The target is GTP cyclohydrolase from Lactobacillaceae, possibly just one domain of it.

Target sequence: MFESNHARYASYGTVAALPGEMIDAVWQIIDDDLQGLFPLANLLTFKLHNNQGQTTFEYVQTDDDQEVTLRAGFDTQFGYTPELPATVLAYDDGDSQIILLPSETAEH

Starting nanobody, numbered sequentially like the target: QVQLQESGGGLVQAGGSLRLSCAASGNISSLRWVGWYRQAPGKEREFVAAILRSGTLIYADSVKGRFTISRDNAKNTVYLQMNSLKPEDTAVYYCASDKQRYWGQGTQVTVSS

Computed backbone of the complex, before any changes:
Amino acid sequence: MFESNHARYASYGTVAALPGEMIDAVWQIIDDDLQGLFPLANLLTFKLHNNQGQTTFEYVQTDDDQEVTLRAGFDTQFGYTPELPATVLAYDDGDSQIILLPSETAEH
Amino acid sequence: QVQLQESGGGLVQAGGSLRLSCAASGNISSLRWVGWYRQAPGKEREFVAAILRSGTLIYADSVKGRFTISRDNAKNTVYLQMNSLKPEDTAVYYCASDKQRYWGQGTQVTVSS
Repeated sequence: MFESNHARYASYGTVAALPGEMIDAVWQIIDDDLQGLFPLANLLTFKLHNNQGQTTFEYVQTDDDQEVTLRAGFDTQFGYTPELPATVLAYDDGDSQIILLPSETAEH
Repeated sequence: QVQLQESGGGLVQAGGSLRLSCAASGNISSLRWVGWYRQAPGKEREFVAAILRSGTLIYADSVKGRFTISRDNAKNTVYLQMNSLKPEDTAVYYCASDKQRYWGQGTQVTVSS
């Protein structure tokens, strides 16, 4: 899942809500930090946190019983604002990959 | 390819501690991540902890607060300090990296009640 040779997109909501550099950072975390550590599901959850004025992306993984199995924080130098979405998702349908907001999952 | 060798396993009573070592044959600072995994009999191998090149530490929720991963670049070694051990921690423990191609033999940890 999430091989980087597939087409990658951002939803309308994501483009409106996140600077492009933050969208790029989500792909970088997937490609450089998560890939190979463990199998990736087709839907990945990232929570955005205020870390002393800067944004931290928290990857959250759950099991089949919906219990959290791990959390991983990825600090960035990007400024945090309250207008940022609390959660962004990455979805891989096998052909293409998209960063989207939770409110947009019914459209995919 | 970087080769990794696990050591430090053993038999310990519940509540005890062990430190596992993952010694690298090459420059450990060239690895994007080093991770610990474990496999209990009849179960699939599971992720335990990792240290990234950036220094970011990642733990499975089942071990967070009890296990600590660390890296010593001078000794080319990653350590897993396991405290407050429970019988459910009994497994063969393996280390791996982004450049490891095969699982080693691992090191057995047995926690008795």

Every structure and outcome here comes from computer prediction, and nothing was measured in a lab.

## Design 1

In the starting nanobody, the first parent, R32 in CDR1 forms a salt bridge with target D32, and L52 in CDR2 rests against target D33. What does R32K+L52M do?

Predicted binding is much weaker, and the binder has no reliable placement. Charge and hydrophobicity are both preserved, so side-chain shape may matter at one or both positions.

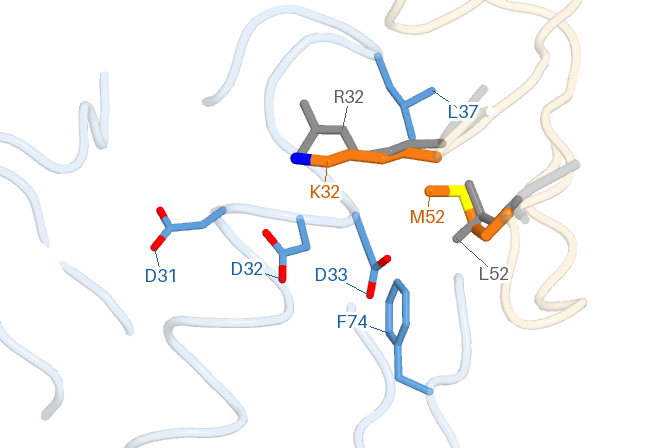
R32K+L52M near target D32, D33 and L37, with old side chains in gray, new ones in orange and target residues in blue. Only one of the repeated predictions is pictured each time, with dashes for its possible hydrogen bonds; some don't hold up in repeat predictions, and the text doesn't count them.

## Design 2

The parent's Y59, in CDR2, only grazes target L70 and R71. How does R32I+Y59G fare, changing it along with the salt-bridging arginine?

The modelled interaction gets far weaker, with no dependable pose. Isoleucine cannot form a salt bridge, and glycine may loosen the strand that carries binder I58.

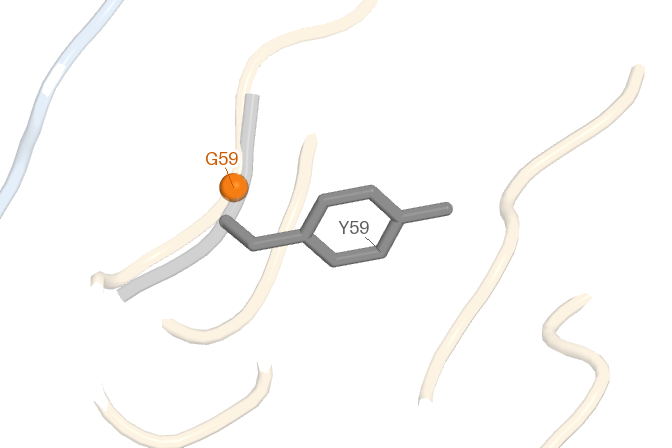
Y59G, with no target residue near enough to draw.

## Design 3

Binder I58 lies against target L70 and A72. What follows from R32N+L52Y+I58D, which also replaces the partners of target D32 and D33?

These mutations are expected to reduce affinity sharply, and the docking becomes uncertain. Putting a charge against a hydrophobic patch is a plausible cause, though three contacts change at once.

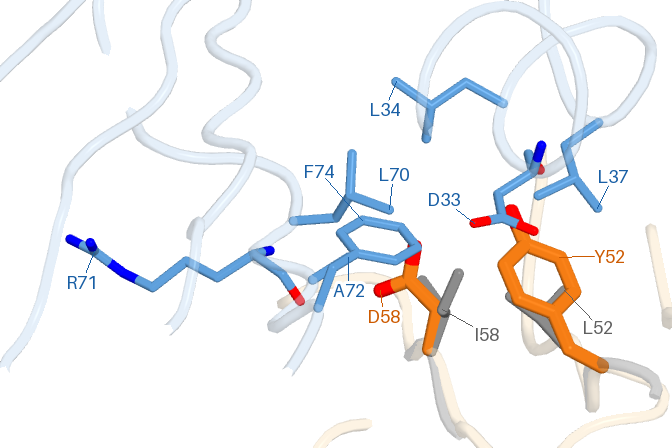
L52Y+I58D laid onto the parent's pose, near target D33, L70 and A72.

## Design 4

T56, in CDR2, just brushes target G73. What about R32G+T56D, which alters it and strips the side chain from the salt-bridging position?

Predicted binding is weaker. Neither new residue keeps a steady contact, although binder Q100 gains hydrogen bonds to the backbone of target G36 and L37. The lost bridge, or added negative charge near an acidic target, may outweigh that gain.

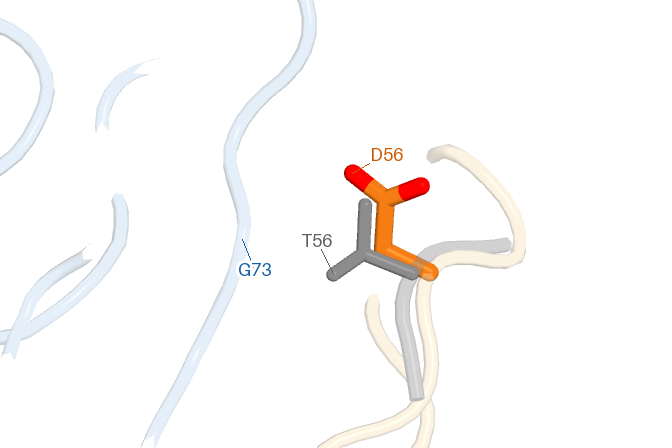
T56D beside target G73.

## Design 5

Binder L52 touches target D33, while T56 and Y59 lie at the fringe, by target G73 and L70/R71. What is the effect of L52F+T56I+Y59P, all in CDR2?

The modelled interaction weakens greatly and no convincing complex emerges. Proline may distort the strand, or phenylalanine may crowd position 52. The parent still has its starting sequence.

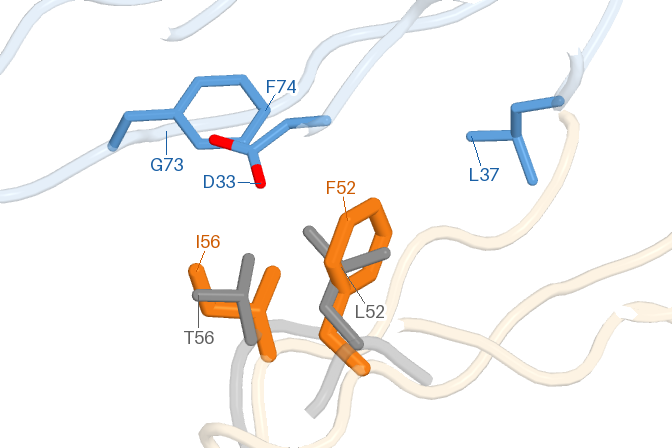
L52F+T56I near target D33, L37, G73 and F74.

## Design 6

W33, in CDR1, leans on target G36 and L37. How does W33L+L52I+T56Q compare, with the residues beside target D33 and G73 changed too?

It is expected to reduce affinity. Binder L33 reaches only G36, I52 touches D33 and F74, and Q56 meets D75. Binder K99 also gains contact with G36, and Q100 bonds to the L37 backbone. Losing the large ring against target L37 may cost more than these additions return.

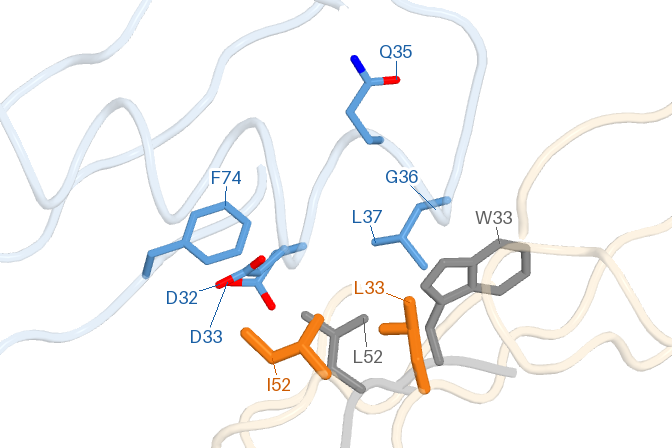
W33L+L52I near target D33, G36, L37 and F74.

## Design 7

What happens with W33T+L52R, replacing the tryptophan on target G36 and L37 and the leucine on target D33?

Predicted binding is far weaker, and the pose is unresolved. Arginine could in principle pair with an aspartate, but may be too long here, while threonine fills little of the tryptophan's space.

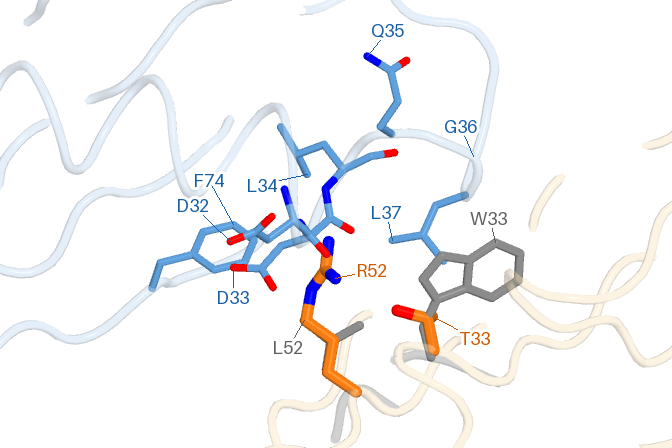
W33T+L52R laid onto the parent's pose, near target D33, G36 and L37.

## Design 8

R32K+W33R+I58Y changes the binder's contacts with target D32, with G36 and L37, and with L70 and A72. How does it rank?

The modelled interaction gets much weaker, leaving no trustworthy arrangement. Tyrosine may be too bulky for the L70/A72 patch, but its effect cannot be separated from the CDR1 mutations.

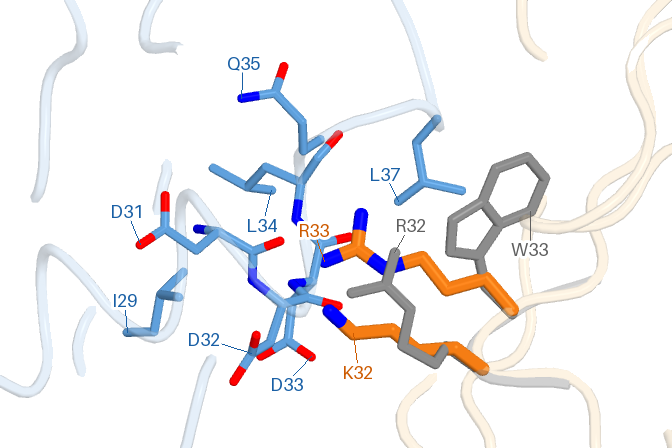
R32K+W33R laid onto the parent's pose, near target D32, D33 and L37.

## Design 9

What comes of R32K+L52R+I58V, at the residues touching target D32, D33 and the L70/A72 patch, respectively?

A large reduction in affinity is expected, and the binder finds no clear position. Positive charge near the target's aspartates does not seem sufficient, and valine may underfill the hydrophobic patch.

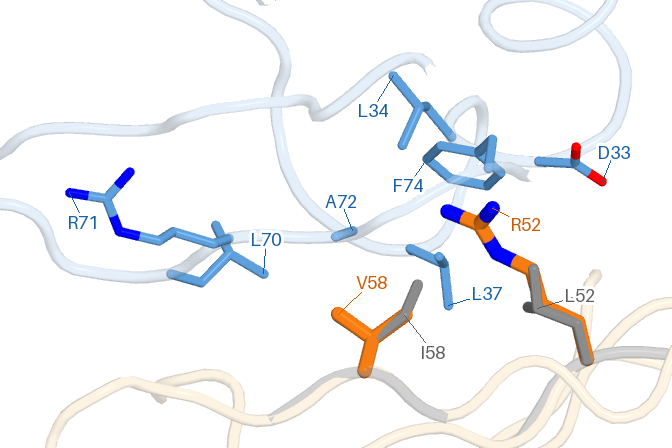
L52R+I58V laid onto the parent's pose, near target D33, L70 and A72.

## Design 10

L52Y+Y59F adds a ring beside target D33 and removes a hydroxyl from the residue skimming target L70 and R71. What is the result?

Predicted binding is much weaker, with no credible pose. Because Y59F is a small change at the edge, crowding at position 52 is the likelier explanation.

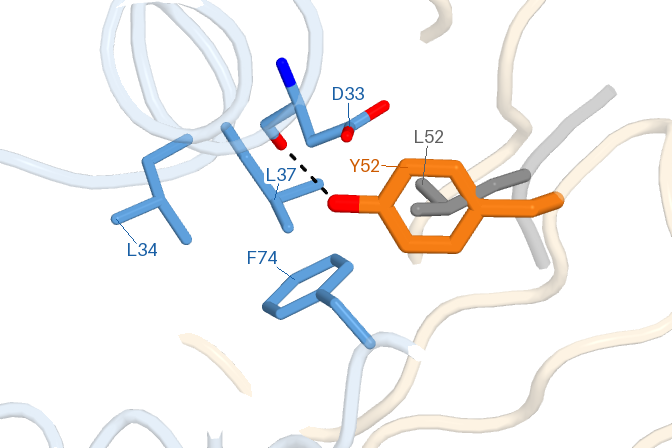
L52Y near target D33, L34, L37 and F74.

## Design 11

How about R32D+I58L+Y59L, which reverses the charge facing target D32 and alters the two residues along target L70 to A72?

The modelled interaction gets weaker. The new aspartate holds no steady contact, L58 shifts to target A72 and F74, and L59 stays peripheral. Binder D61 gains contact with V68 and a salt bridge to R71, and K99 meets G36, but binder Y37 stops packing against target L37. Charge repulsion or the shifted fit could be responsible.

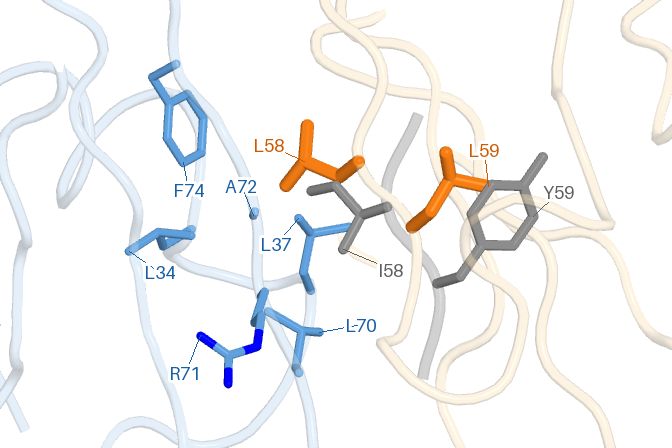
I58L+Y59L near target L70, R71, A72 and F74.

## Design 12

A50, in CDR2, makes glancing contact with target L37. What does R32T+A50V+I58L do, changing it along with the partners of target D32 and L70/A72?

It is expected to reduce affinity greatly, and the placement is unreliable. Position 58 held a pose with leucine in design 11, so too little room for valine beside target L37 is a reasonable guess.

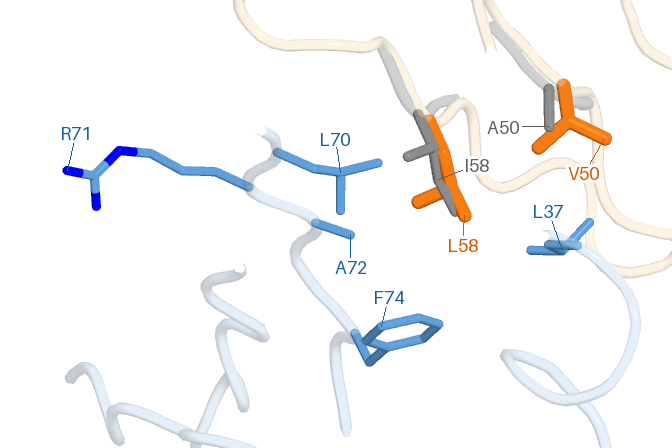
A50V+I58L near target L37, L70 and A72.

## Design 13

R32Y+L52F puts aromatic rings in place of the residues contacting target D32 and D33. How does that turn out?

Predicted binding is far weaker, without a well-defined complex. The salt bridge is no longer possible, and every design so far with a ring at position 52 has lost its pose, which suggests limited space.

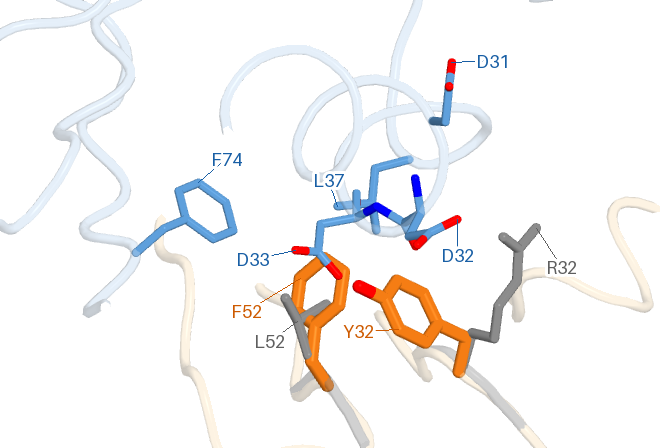
R32Y+L52F laid onto the parent's pose, near target D32, D33 and F74.

## Design 14

Binder W33 covers target G36 and L37, T56 brushes G73, and K99 in CDR3 has no steady partner. What does W33K+T56K+K99N bring?

The modelled interaction gets stronger, and this design becomes the parent. K33 hydrogen-bonds to the backbone of target D32, D33 and Q35 while still touching L37. K56 bonds to the G73 backbone and lies against F74, and N99 meets G36. Binder L52 also reaches L37, and Q100 bonds to the backbone of G36 and L37.

Lysine probably suits these sites because its amine can reach backbone carbonyls while its carbon chain covers hydrophobic neighbours. No single mutation can be given the credit.

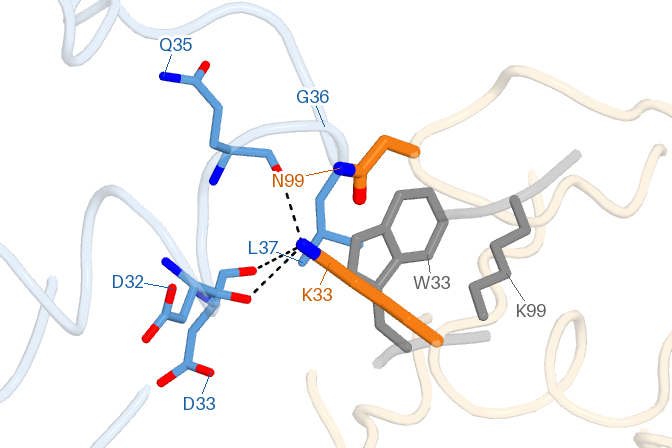
W33K+K99N near target D32, D33, Q35, G36 and L37.

## Design 15

In the new parent, A50 and L52 both touch target L37, L52 also meets D33, and Q100 in CDR3 bonds to the G36 and L37 backbone. What is the effect of A50I+L52F+Q100V?

Predicted binding is much weaker, and the docking is uncertain. Two larger side chains may crowd target L37, and valine's side chain cannot make hydrogen bonds as glutamine's can.

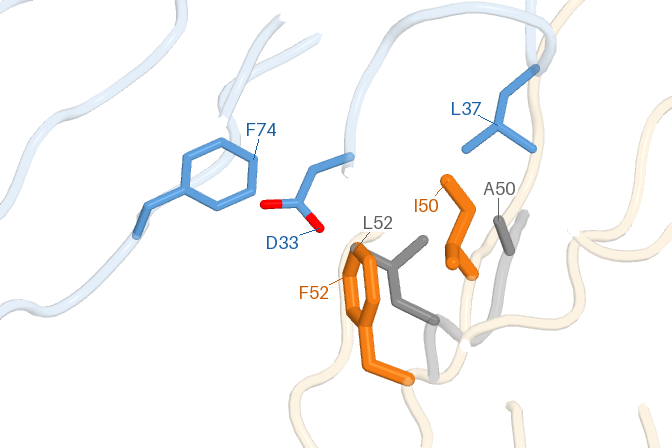
A50I+L52F near target D33, L37 and F74.

## Design 16

The parent's R32 now has no steady target contact, and Y59 only grazes target L70. How does R32T+Y59V fare?

It is expected to enhance affinity, and both mutations are carried forward. T32 makes no steady contact and V59 stays marginal, so the contacts do not explain the gain. Unlike in design 12, R32T has no salt bridge to remove here.

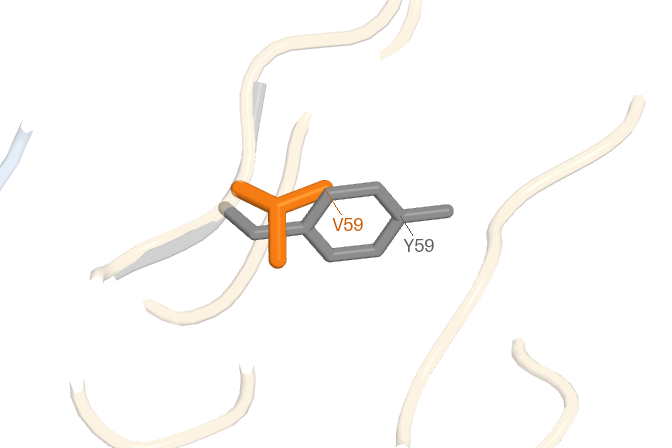
Y59V, with no target residue close enough to show.

## Design 17

Binder K33 bonds to the backbone of target D32, D33 and Q35 and touches D33 and L37. N99 rests on G36, and Q100 bonds to G36 and L37. What follows from K33N+N99S+Q100L?

The modelled interaction gets far weaker. N33 keeps only the bond to target D32, while S99 and L100 merely skim the Q35 to L37 loop. Asparagine is probably too short to replace lysine, and leucine has no polar tip.

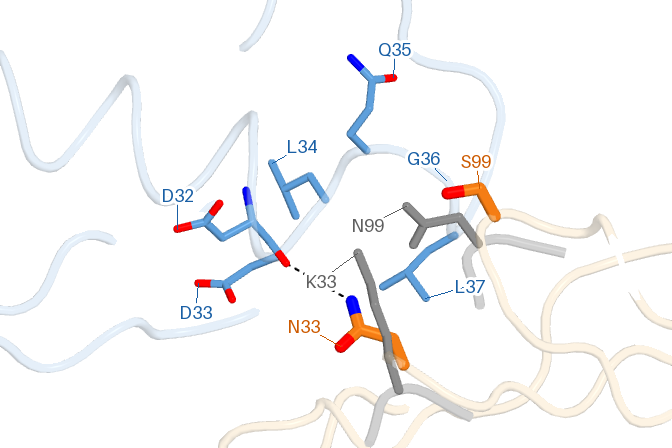
K33N+N99S near target D32, D33, Q35 and G36.

## Design 18

What does I58T+N99S do to a parent in which I58 lies on target L70 and A72 and N99 on target G36?

A steep drop in affinity is expected, with no dependable pose. Threonine is smaller and more polar than isoleucine, and serine shorter than asparagine, so either contact may suffer. The parent is kept.

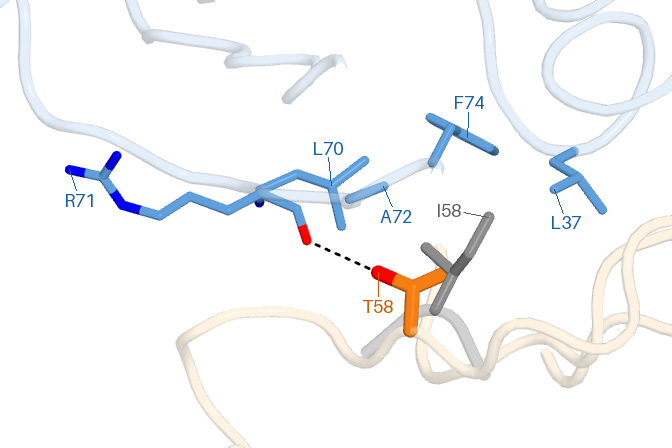
I58T near target L70, A72 and F74.

## What the predictions favor

The best overall is design 16, which carries R32T+W33K+T56K+Y59V+K99N. Its predicted binding is much stronger than the starting nanobody's, and its modelled interface is moderately confident.

Final sequence: QVQLQESGGGLVQAGGSLRLSCAASGNISSLTKVGWYRQAPGKEREFVAAILRSGKLIVADSVKGRFTISRDNAKNTVYLQMNSLKPEDTAVYYCASDNQRYWGQGTQVTVSS

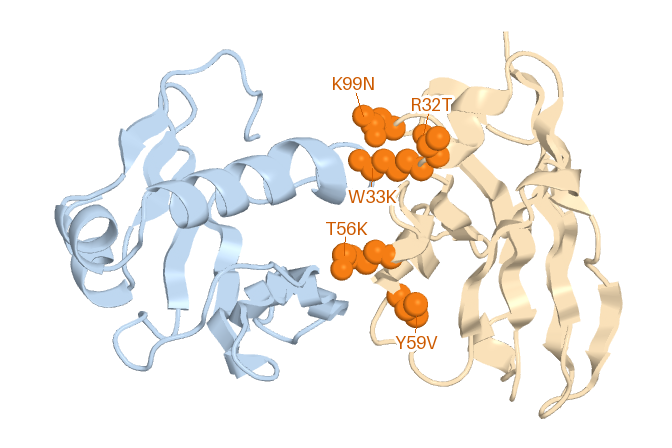
The final complex, with the target in pale blue, the binder in pale orange and side chains that differ from the start as orange spheres.

The predictions favor a binder that hydrogen-bonds to exposed backbone and fits closely around two hydrophobic areas. Along target D32 to L37, that means a long donor such as lysine at binder position 33, and the amides N99 and Q100 by G36. Target L37 is surrounded by binder K33, a small A50 and framework Y37, which also bonds to its backbone. A medium aliphatic residue, L52, suits the spot beside target D33.

Along the target's T69 to F74 strand, the favored binder has I58 against L70 and A72, and framework F47 against L70 and nearby F38. Binder D61 makes backbone hydrogen bonds with T69 and R71, and K56 bonds to G73 while covering F74. Binder positions 32 and 59 contribute little direct contact in the final model and accept threonine and valine.

Mutations always came in groups, so the cautions are inferences. The predictions disfavor rings or long side chains at binder position 52, branched residues at 50, and polar or bulky ones at 58. They also argue against shortening K33 or N99, or giving up the hydrogen bonds of Q100.